The target is a Roadblock/LAMTOR2 domain-containing protein from an unclassified Polaromonas. Its site spans several helices and a neighbouring strand and loop, mixing hydrophobic and charged surface.

Target sequence: MASDEFRAAWARLNEDCPQVQGAVLATREGLLLSASGCLQDEVSAASAADLAERVEQNLSLMVSTQCSELLIWAAPSVWYLTRLAVPCVLMVCATPACRTGALRLAGQNVARQLSQLLVQAELSAREERDCPAP

Starting design, a 66-residue minibinder: SEDEEILEKVAKVERVARPYKELFEKISKELREKNGDNIETRYEIIKVYFKLRYAAREELEKELAN

This is the structural model for those sequences.
Amino acid sequence: MASDEFRAAWARLNEDCPQVQGAVLATREGLLLSASGCLQDEVSAASAADLAERVEQNLSLMVSTQCSELLIWAAPSVWYLTRLAVPCVLMVCATPACRTGALRLAGQNVARQLSQLLVQAELSAREERDCPAP
Amino acid sequence: SEDEEILEKVAKVERVARPYKELFEKISKELREKNGDNIETRYEIIKVYFKLRYAAREELEKELAN
């Protein structure tokens, strides 16, 4: 059973970047899917999604490009926000001792891992609806 | 299980959100065609986007409460 895969993803994030204090995975609409550490609440999910969407909408309407990730310095923390291959966002909070390159790489890796999990789940659910076993 | 619950939420989100995404694309195109590409129109499009996004989230919350 796959109940450990999201927890394993969060554990790997912390192994890759020990300065991470929390993380949240949310849908584009702000629905909390999974979280760790200091970001385990609905407000964090809604806020991460709102931030990502406001940046994306403002940039997309002003320039012909898409914003895929953000690094935000907001003392006393550093934040990394990225979109996944599915319509979801990941937001990670780390201490200022964190090297931003390490934070970005760790966030990219876990985002890829989470994207794979979510894509596989979507394909499995679609298969059940389209071709239910007799 | 926690993973199974997360995956069920993803399936519901796609089902519920798709009509809102399609509606936004239609309204955005209509606004640009009718009013042109200017800063006022861009702000109107952003307002529509967030109205539809919040409506989708509200509908999702109702579905998840069941």

Binder helix 1 runs from the target's N-terminus past target L33, A121 and E122. Helix 2 lies against target E29 and the helix carrying target D50, E53, Q57 and L61. All structures and binding outcomes here are computed predictions, not measurements. Each step is compared with the baseline, the best design up to that point.

## Step 1: R57->N

The swap R57->N, in binder helix 2, is predicted to be deleterious. The arginine rests against target E29 and hydrogen-bonds to its backbone. The variant cannot be placed reliably, but asparagine is probably too short to reach that loop.

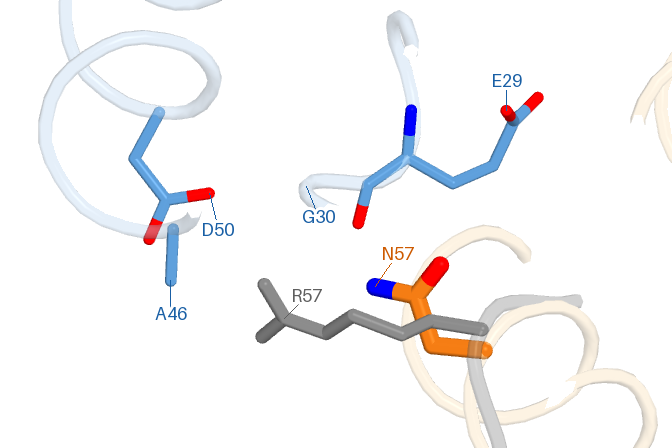
R57->N overlaid on the baseline pose near target E29 and D50, with the old side chain gray, the new one orange and target residues blue. Only one of the repeated predictions is pictured each time, with dashes for its possible hydrogen bonds; the description keeps to bonds found in a majority of the models.

## Step 2: R57->K

With R57->K, computed binding also goes down. Lysine retains the positive charge, yet no dependable pose emerges. This suggests that the contact with target E29 needs the reach and hydrogen-bonding geometry of arginine's guanidinium group.

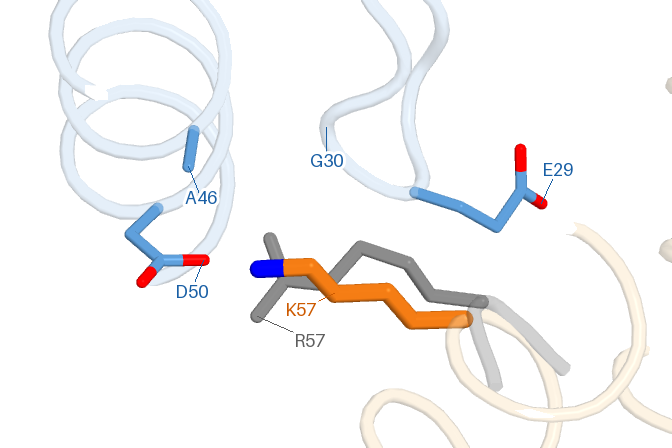
R57->K overlaid on the baseline pose, near target E29 and D50.

## Step 3: D3->E

D3->E, at the start of helix 1, ranks worse. The aspartate hydrogen-bonds to the backbone of target S3, D4 and E5, as short acidic side chains often do where a helix begins. Glutamate's extra methylene may spoil that fit, although its placement is uncertain.

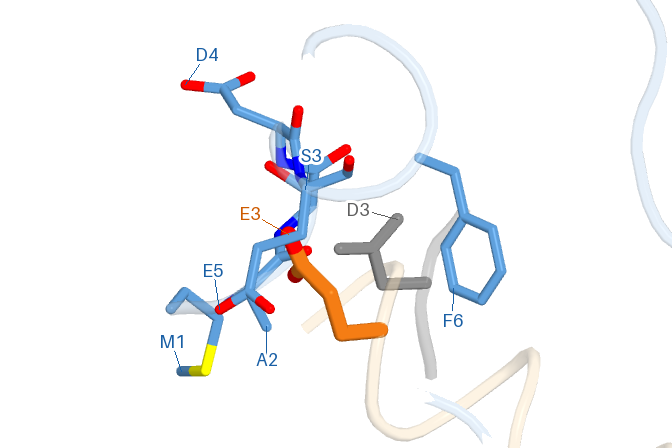
D3->E overlaid on the baseline pose, beside target S3, D4 and E5.

## Step 4: L7->Q

The helix 1 swap L7->Q gives a predicted loss. Leucine makes a nonpolar contact with target A121, whereas the variant has no trustworthy pose. Glutamine may pack less well here in this design.

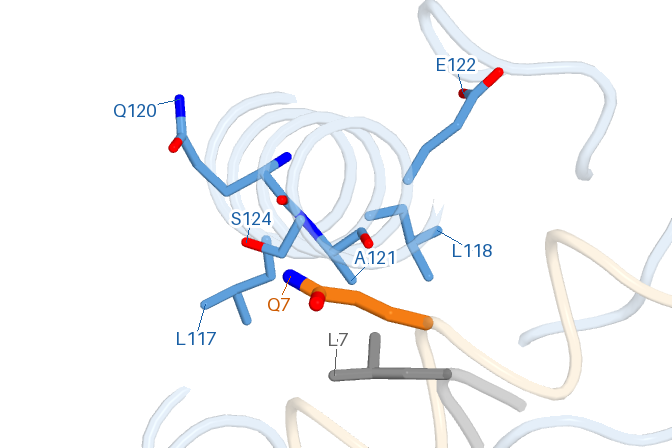
L7->Q overlaid on the baseline pose, near target L118 and A121.

## Step 5: R53->K

Computed binding goes down with R53->K in helix 2. This arginine forms a salt bridge with target D50, hydrogen-bonds to the backbone of target R28 and lies against target E29 and E53. The lysine's contacts are unresolved, but a single amino group probably cannot serve both loop and helix. The starting design remains the baseline.

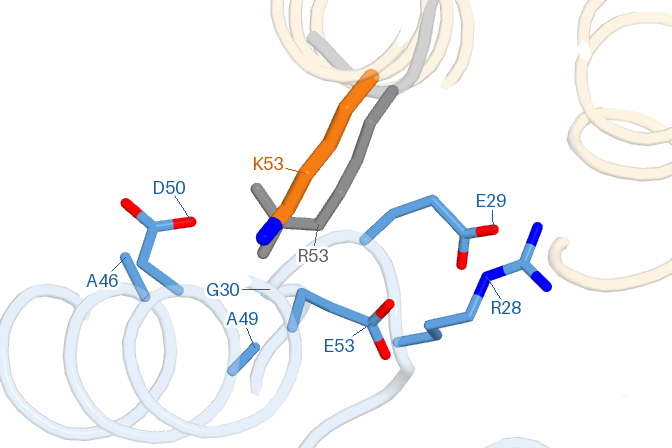
R53->K overlaid on the baseline pose, among target R28, E29, D50 and E53.

## Step 6: E14->L

E14->L, in helix 1, is predicted to be beneficial and is carried forward. The glutamate sits against another negative charge, target E122. Leucine keeps that packing and adds target P87, so the gain plausibly comes from replacing repulsion with a nonpolar contact. Next door, binder R15 gains packing against target E128.

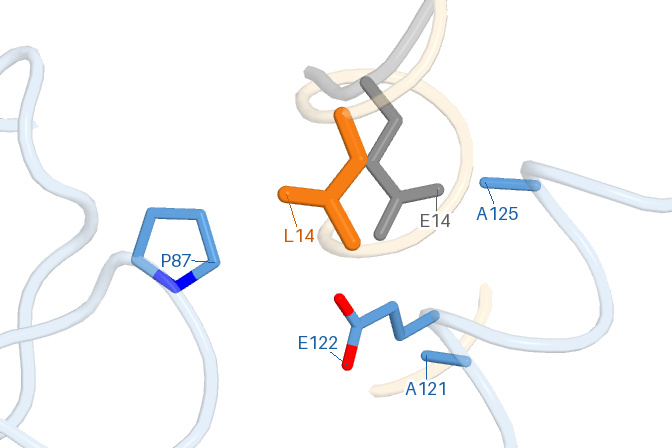
E14->L beside target P87, E122 and A125.

## Step 7: D3->Y/A11->F/R53->L/R57->V

Together, D3->Y/A11->F/R53->L/R57->V bring a large predicted loss. In helix 1, the swaps remove the aspartate that bonds to the target's N-terminal backbone and enlarge the alanine facing target A121. In helix 2, hydrophobic side chains replace both arginines at the acidic patch around target E29 and D50. Lost polar contacts are a likely cause, but the pose is uncertain and no swap can be singled out.

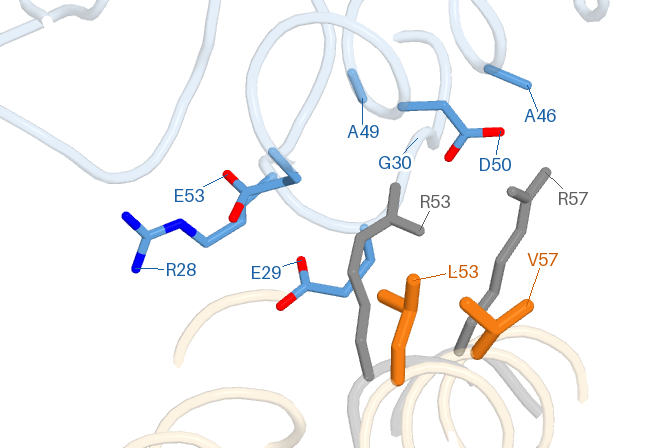
R53->L/R57->V overlaid on the baseline pose, near target E29, D50 and E53.

## Step 8: L7->T

L7->T ranks far worse. In the current baseline, this leucine lies against target F6 and L118. Threonine is shorter and its beta branch suits a helix poorly, either of which could explain why the variant finds no convincing position.

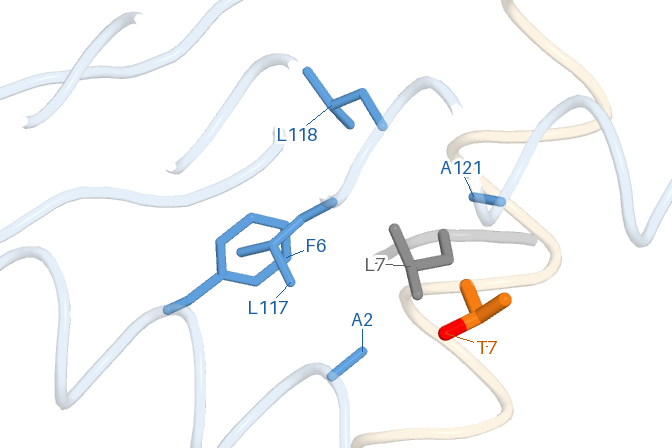
L7->T near target F6, L118 and A121.

## Step 9: R15->N

With R15->N in helix 1, computed binding goes down sharply. The arginine touches target A125 and forms a salt bridge with target E128. A short, neutral asparagine cannot supply that ion pair, which may account for the loss, though its own contacts are unknown.

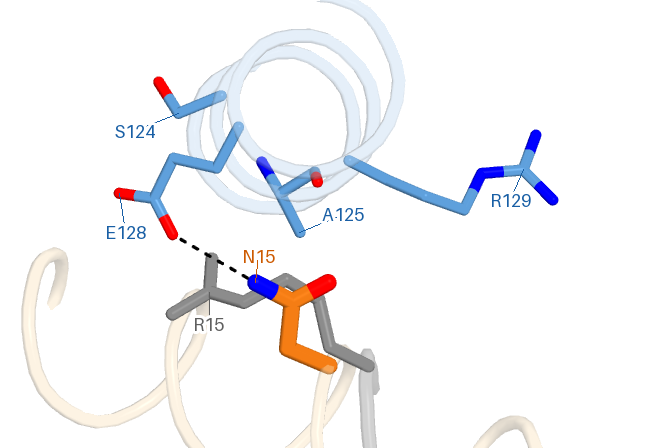
R15->N near target A125, E128 and R129.

## Step 10: L64->K

L64->K, near the end of helix 2, is predicted to be strongly deleterious. The leucine only grazes target L31, and the variant has no reliable pose. A charge may be unwelcome beside that nonpolar residue, but so light a contact does not explain the size of the loss.

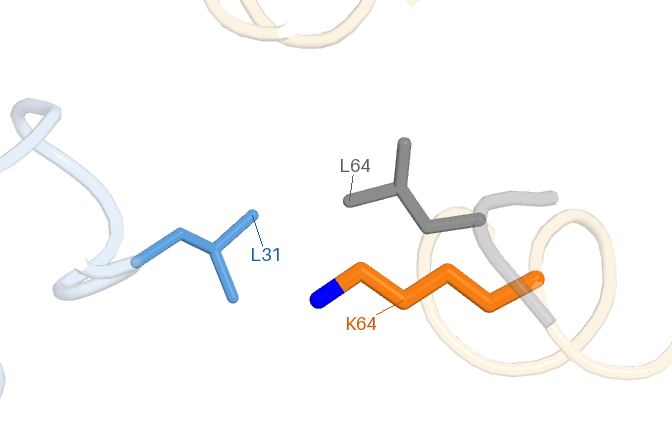
L64->K overlaid on the baseline pose, beside target L31.

## Step 11: A17->K

The helix 1 swap A17->K ranks far worse. Alanine just brushes target E29, an acid that could in principle pair with lysine, yet the variant cannot be docked with confidence. There may be too little room for a long side chain, but the contacts do not settle this.

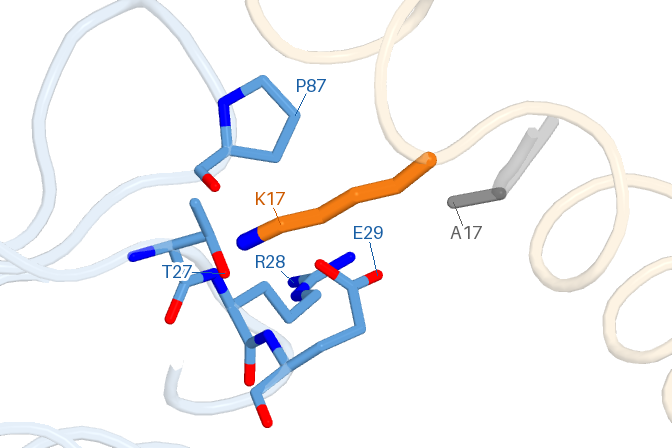
A17->K overlaid on the baseline pose, near target R28, E29 and P87.

## Step 12: R53->H

R53->H gives a large predicted loss, and the binder's placement becomes uncertain. Histidine is shorter than arginine and mostly uncharged, so it is unlikely to link target D50 with the backbone of target R28. Taken with the lysine result, this points to a need for arginine's shape as well as its charge.

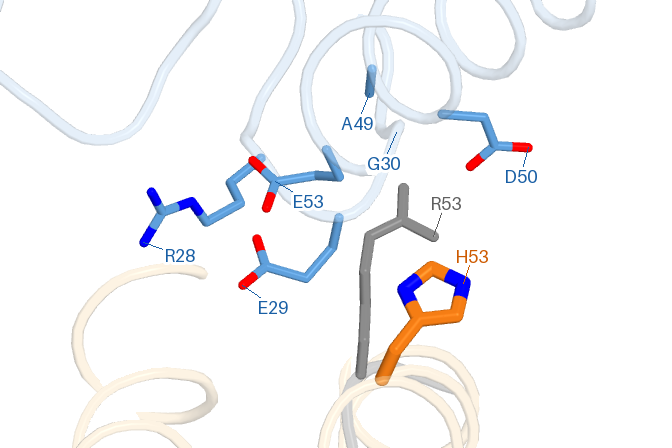
R53->H overlaid on the baseline pose, among target R28, E29 and D50.

## Step 13: I6->A/R15->P/R18->V/R32->F

Computed binding goes down steeply with I6->A/R15->P/R18->V/R32->F, all in helix 1. In the baseline, binder I6 sits against target F6 and L33, and binder R15 pairs with target E128. Binder R18 lies near the like-charged target R129, while binder R32 makes no lasting contact. Trimming the isoleucine, losing the salt bridge and putting proline in a helix could each hurt. Their effects cannot be separated, and no clear pose results.

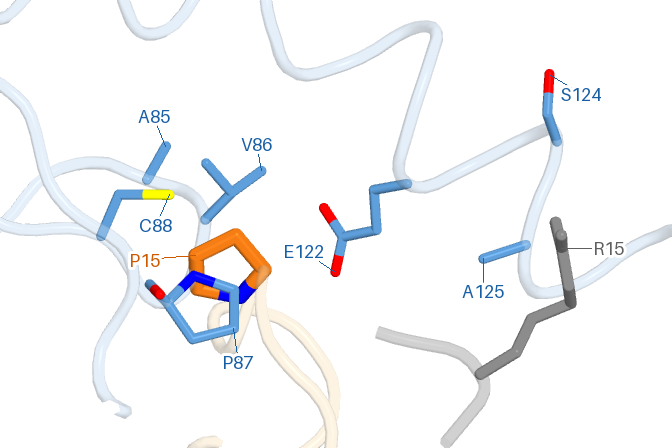
R15->P overlaid on the baseline pose, with target P87, E122 and A125.

## Step 14: V10->F

V10->F, in helix 1, brings a large predicted gain and joins E14->L in the baseline. Valine contacts target L33, L118 and A121. Phenylalanine keeps target L33 and L118, gives up A121 and reaches V86, P87 and C88, apparently filling a hydrophobic pocket that valine leaves partly empty.

Elsewhere, binder V13 and L64 settle against target L31 and binder R53 gains packing with target D50, while binder R15 loses its contact with target A125. The ring may therefore help seat both helices.

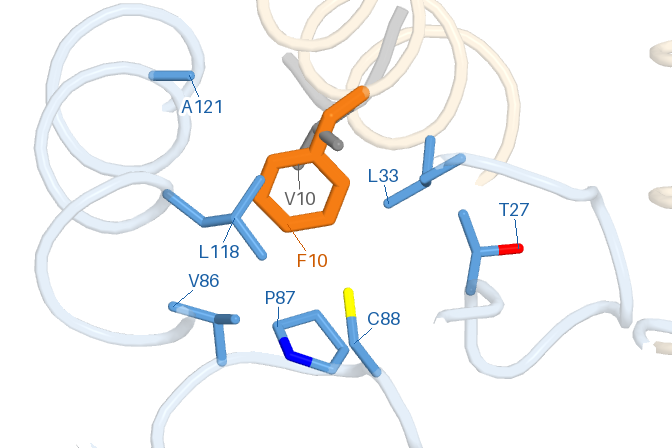
V10->F among target L33, V86, P87, C88 and L118.

## Step 15: L7->F

L7->F is predicted to be neutral, so the baseline keeps leucine. The ring retains target F6 and L118 and adds L117 and A121. However, binder V13 loses target L31, and binder R18 loses a hydrogen bond to the backbone of target A125. The local gains and distant losses may cancel.

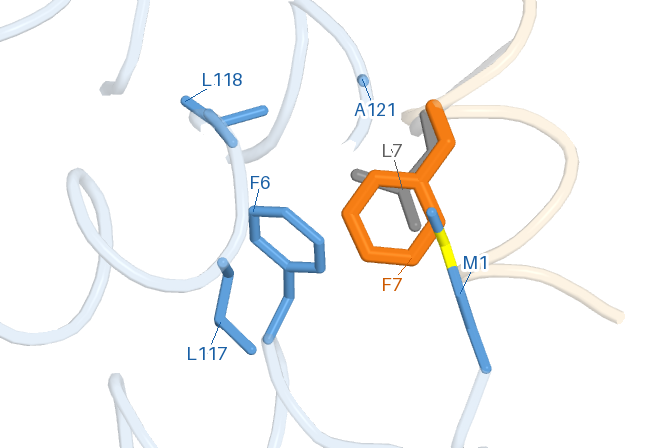
L7->F among target F6, L117, L118 and A121.

## Step 16: L7->K/Y43->K/I46->V/L60->A

The combination L7->K/Y43->K/I46->V/L60->A ranks better and becomes the baseline. In helix 1, binder K7 keeps target F6 but lets go of L118. In helix 2, position 43 only skims target L61 before and after. Binder V46 retains target Q57 without L61, and binder A60 retains target L31 without E29.

Elsewhere, binder F10 gains target E122 and binder A17 gains target E29, while binder D3 comes near the like-charged target E5. Since the swapped positions mostly shed contacts, they do not readily explain the gain. A small shift in seating is possible, but no individual swap can take the credit.

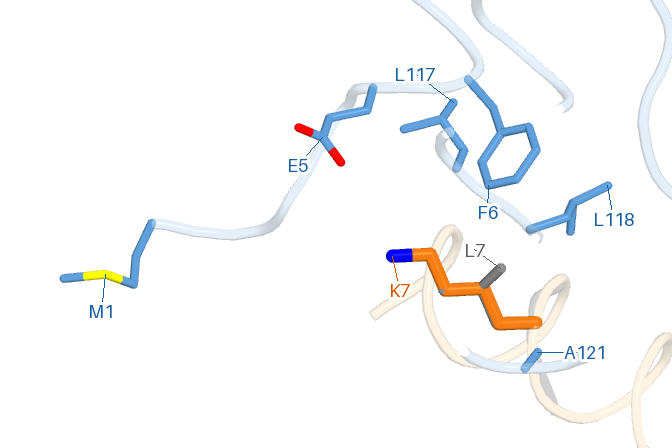
L7->K near target E5, F6 and L118.

## Step 17: I39->M

I39->M, in helix 2, leaves computed binding about the same and is not kept. Both side chains rest against target L61, suggesting that either supplies enough nonpolar surface there.

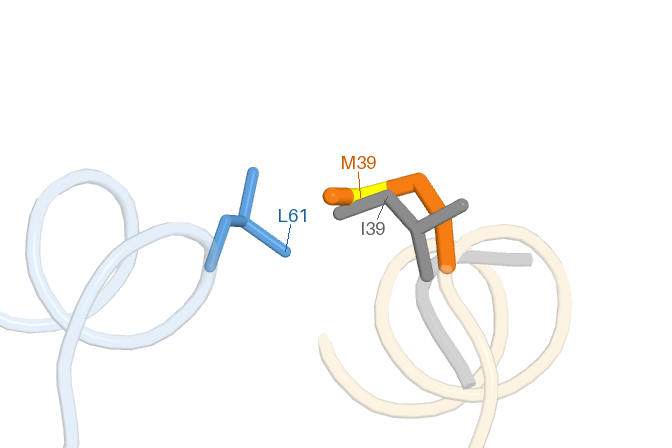
I39->M beside target L61.

## The resulting design

The best design is that of step 16, which carries L7->K/V10->F/E14->L/Y43->K/I46->V/L60->A. It ranks far better than the start, and its interface is predicted with confidence.

Final sequence: SEDEEIKEKFAKVLRVARPYKELFEKISKELREKNGDNIETRKEIVKVYFKLRYAAREEAEKELAN

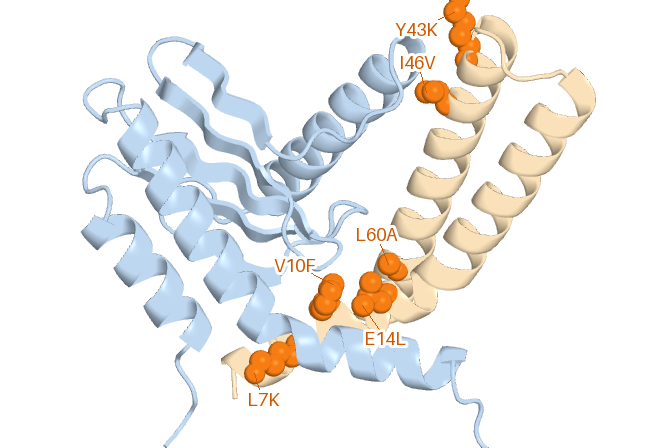
The whole final complex, with the target pale blue, the binder pale orange and side chains that differ from the start as orange spheres.

## What this target wants

On binder helix 1, the predictions favor phenylalanine at position 10, in the pocket lined by target L33, V86, P87, C88 and L118. They prefer leucine to glutamate at position 14, beside target P87 and E122. Polar contacts flank this hydrophobic centre: binder D3 bonds to the target's N-terminal backbone, and binder R15 pairs with target E128.

On helix 2, they favor arginine at both 53 and 57. In the final model, each links target D50 to the backbone of the loop at target R28 and E29, and lysine substitutes for neither. Binder Y49 and F50 cover the stretch from target E53 to Q57, but alternatives there are untested.

The predictions argue against lengthening binder D3, replacing binder R15, R53 or R57, and placing lysine at binder position 17 or 64. Binder position 7 follows no simple polarity rule. Glutamine and threonine rank worse before binder F10 is present, whereas afterwards phenylalanine is neutral and lysine is part of a predicted gain, so choices there are best judged within the design at hand.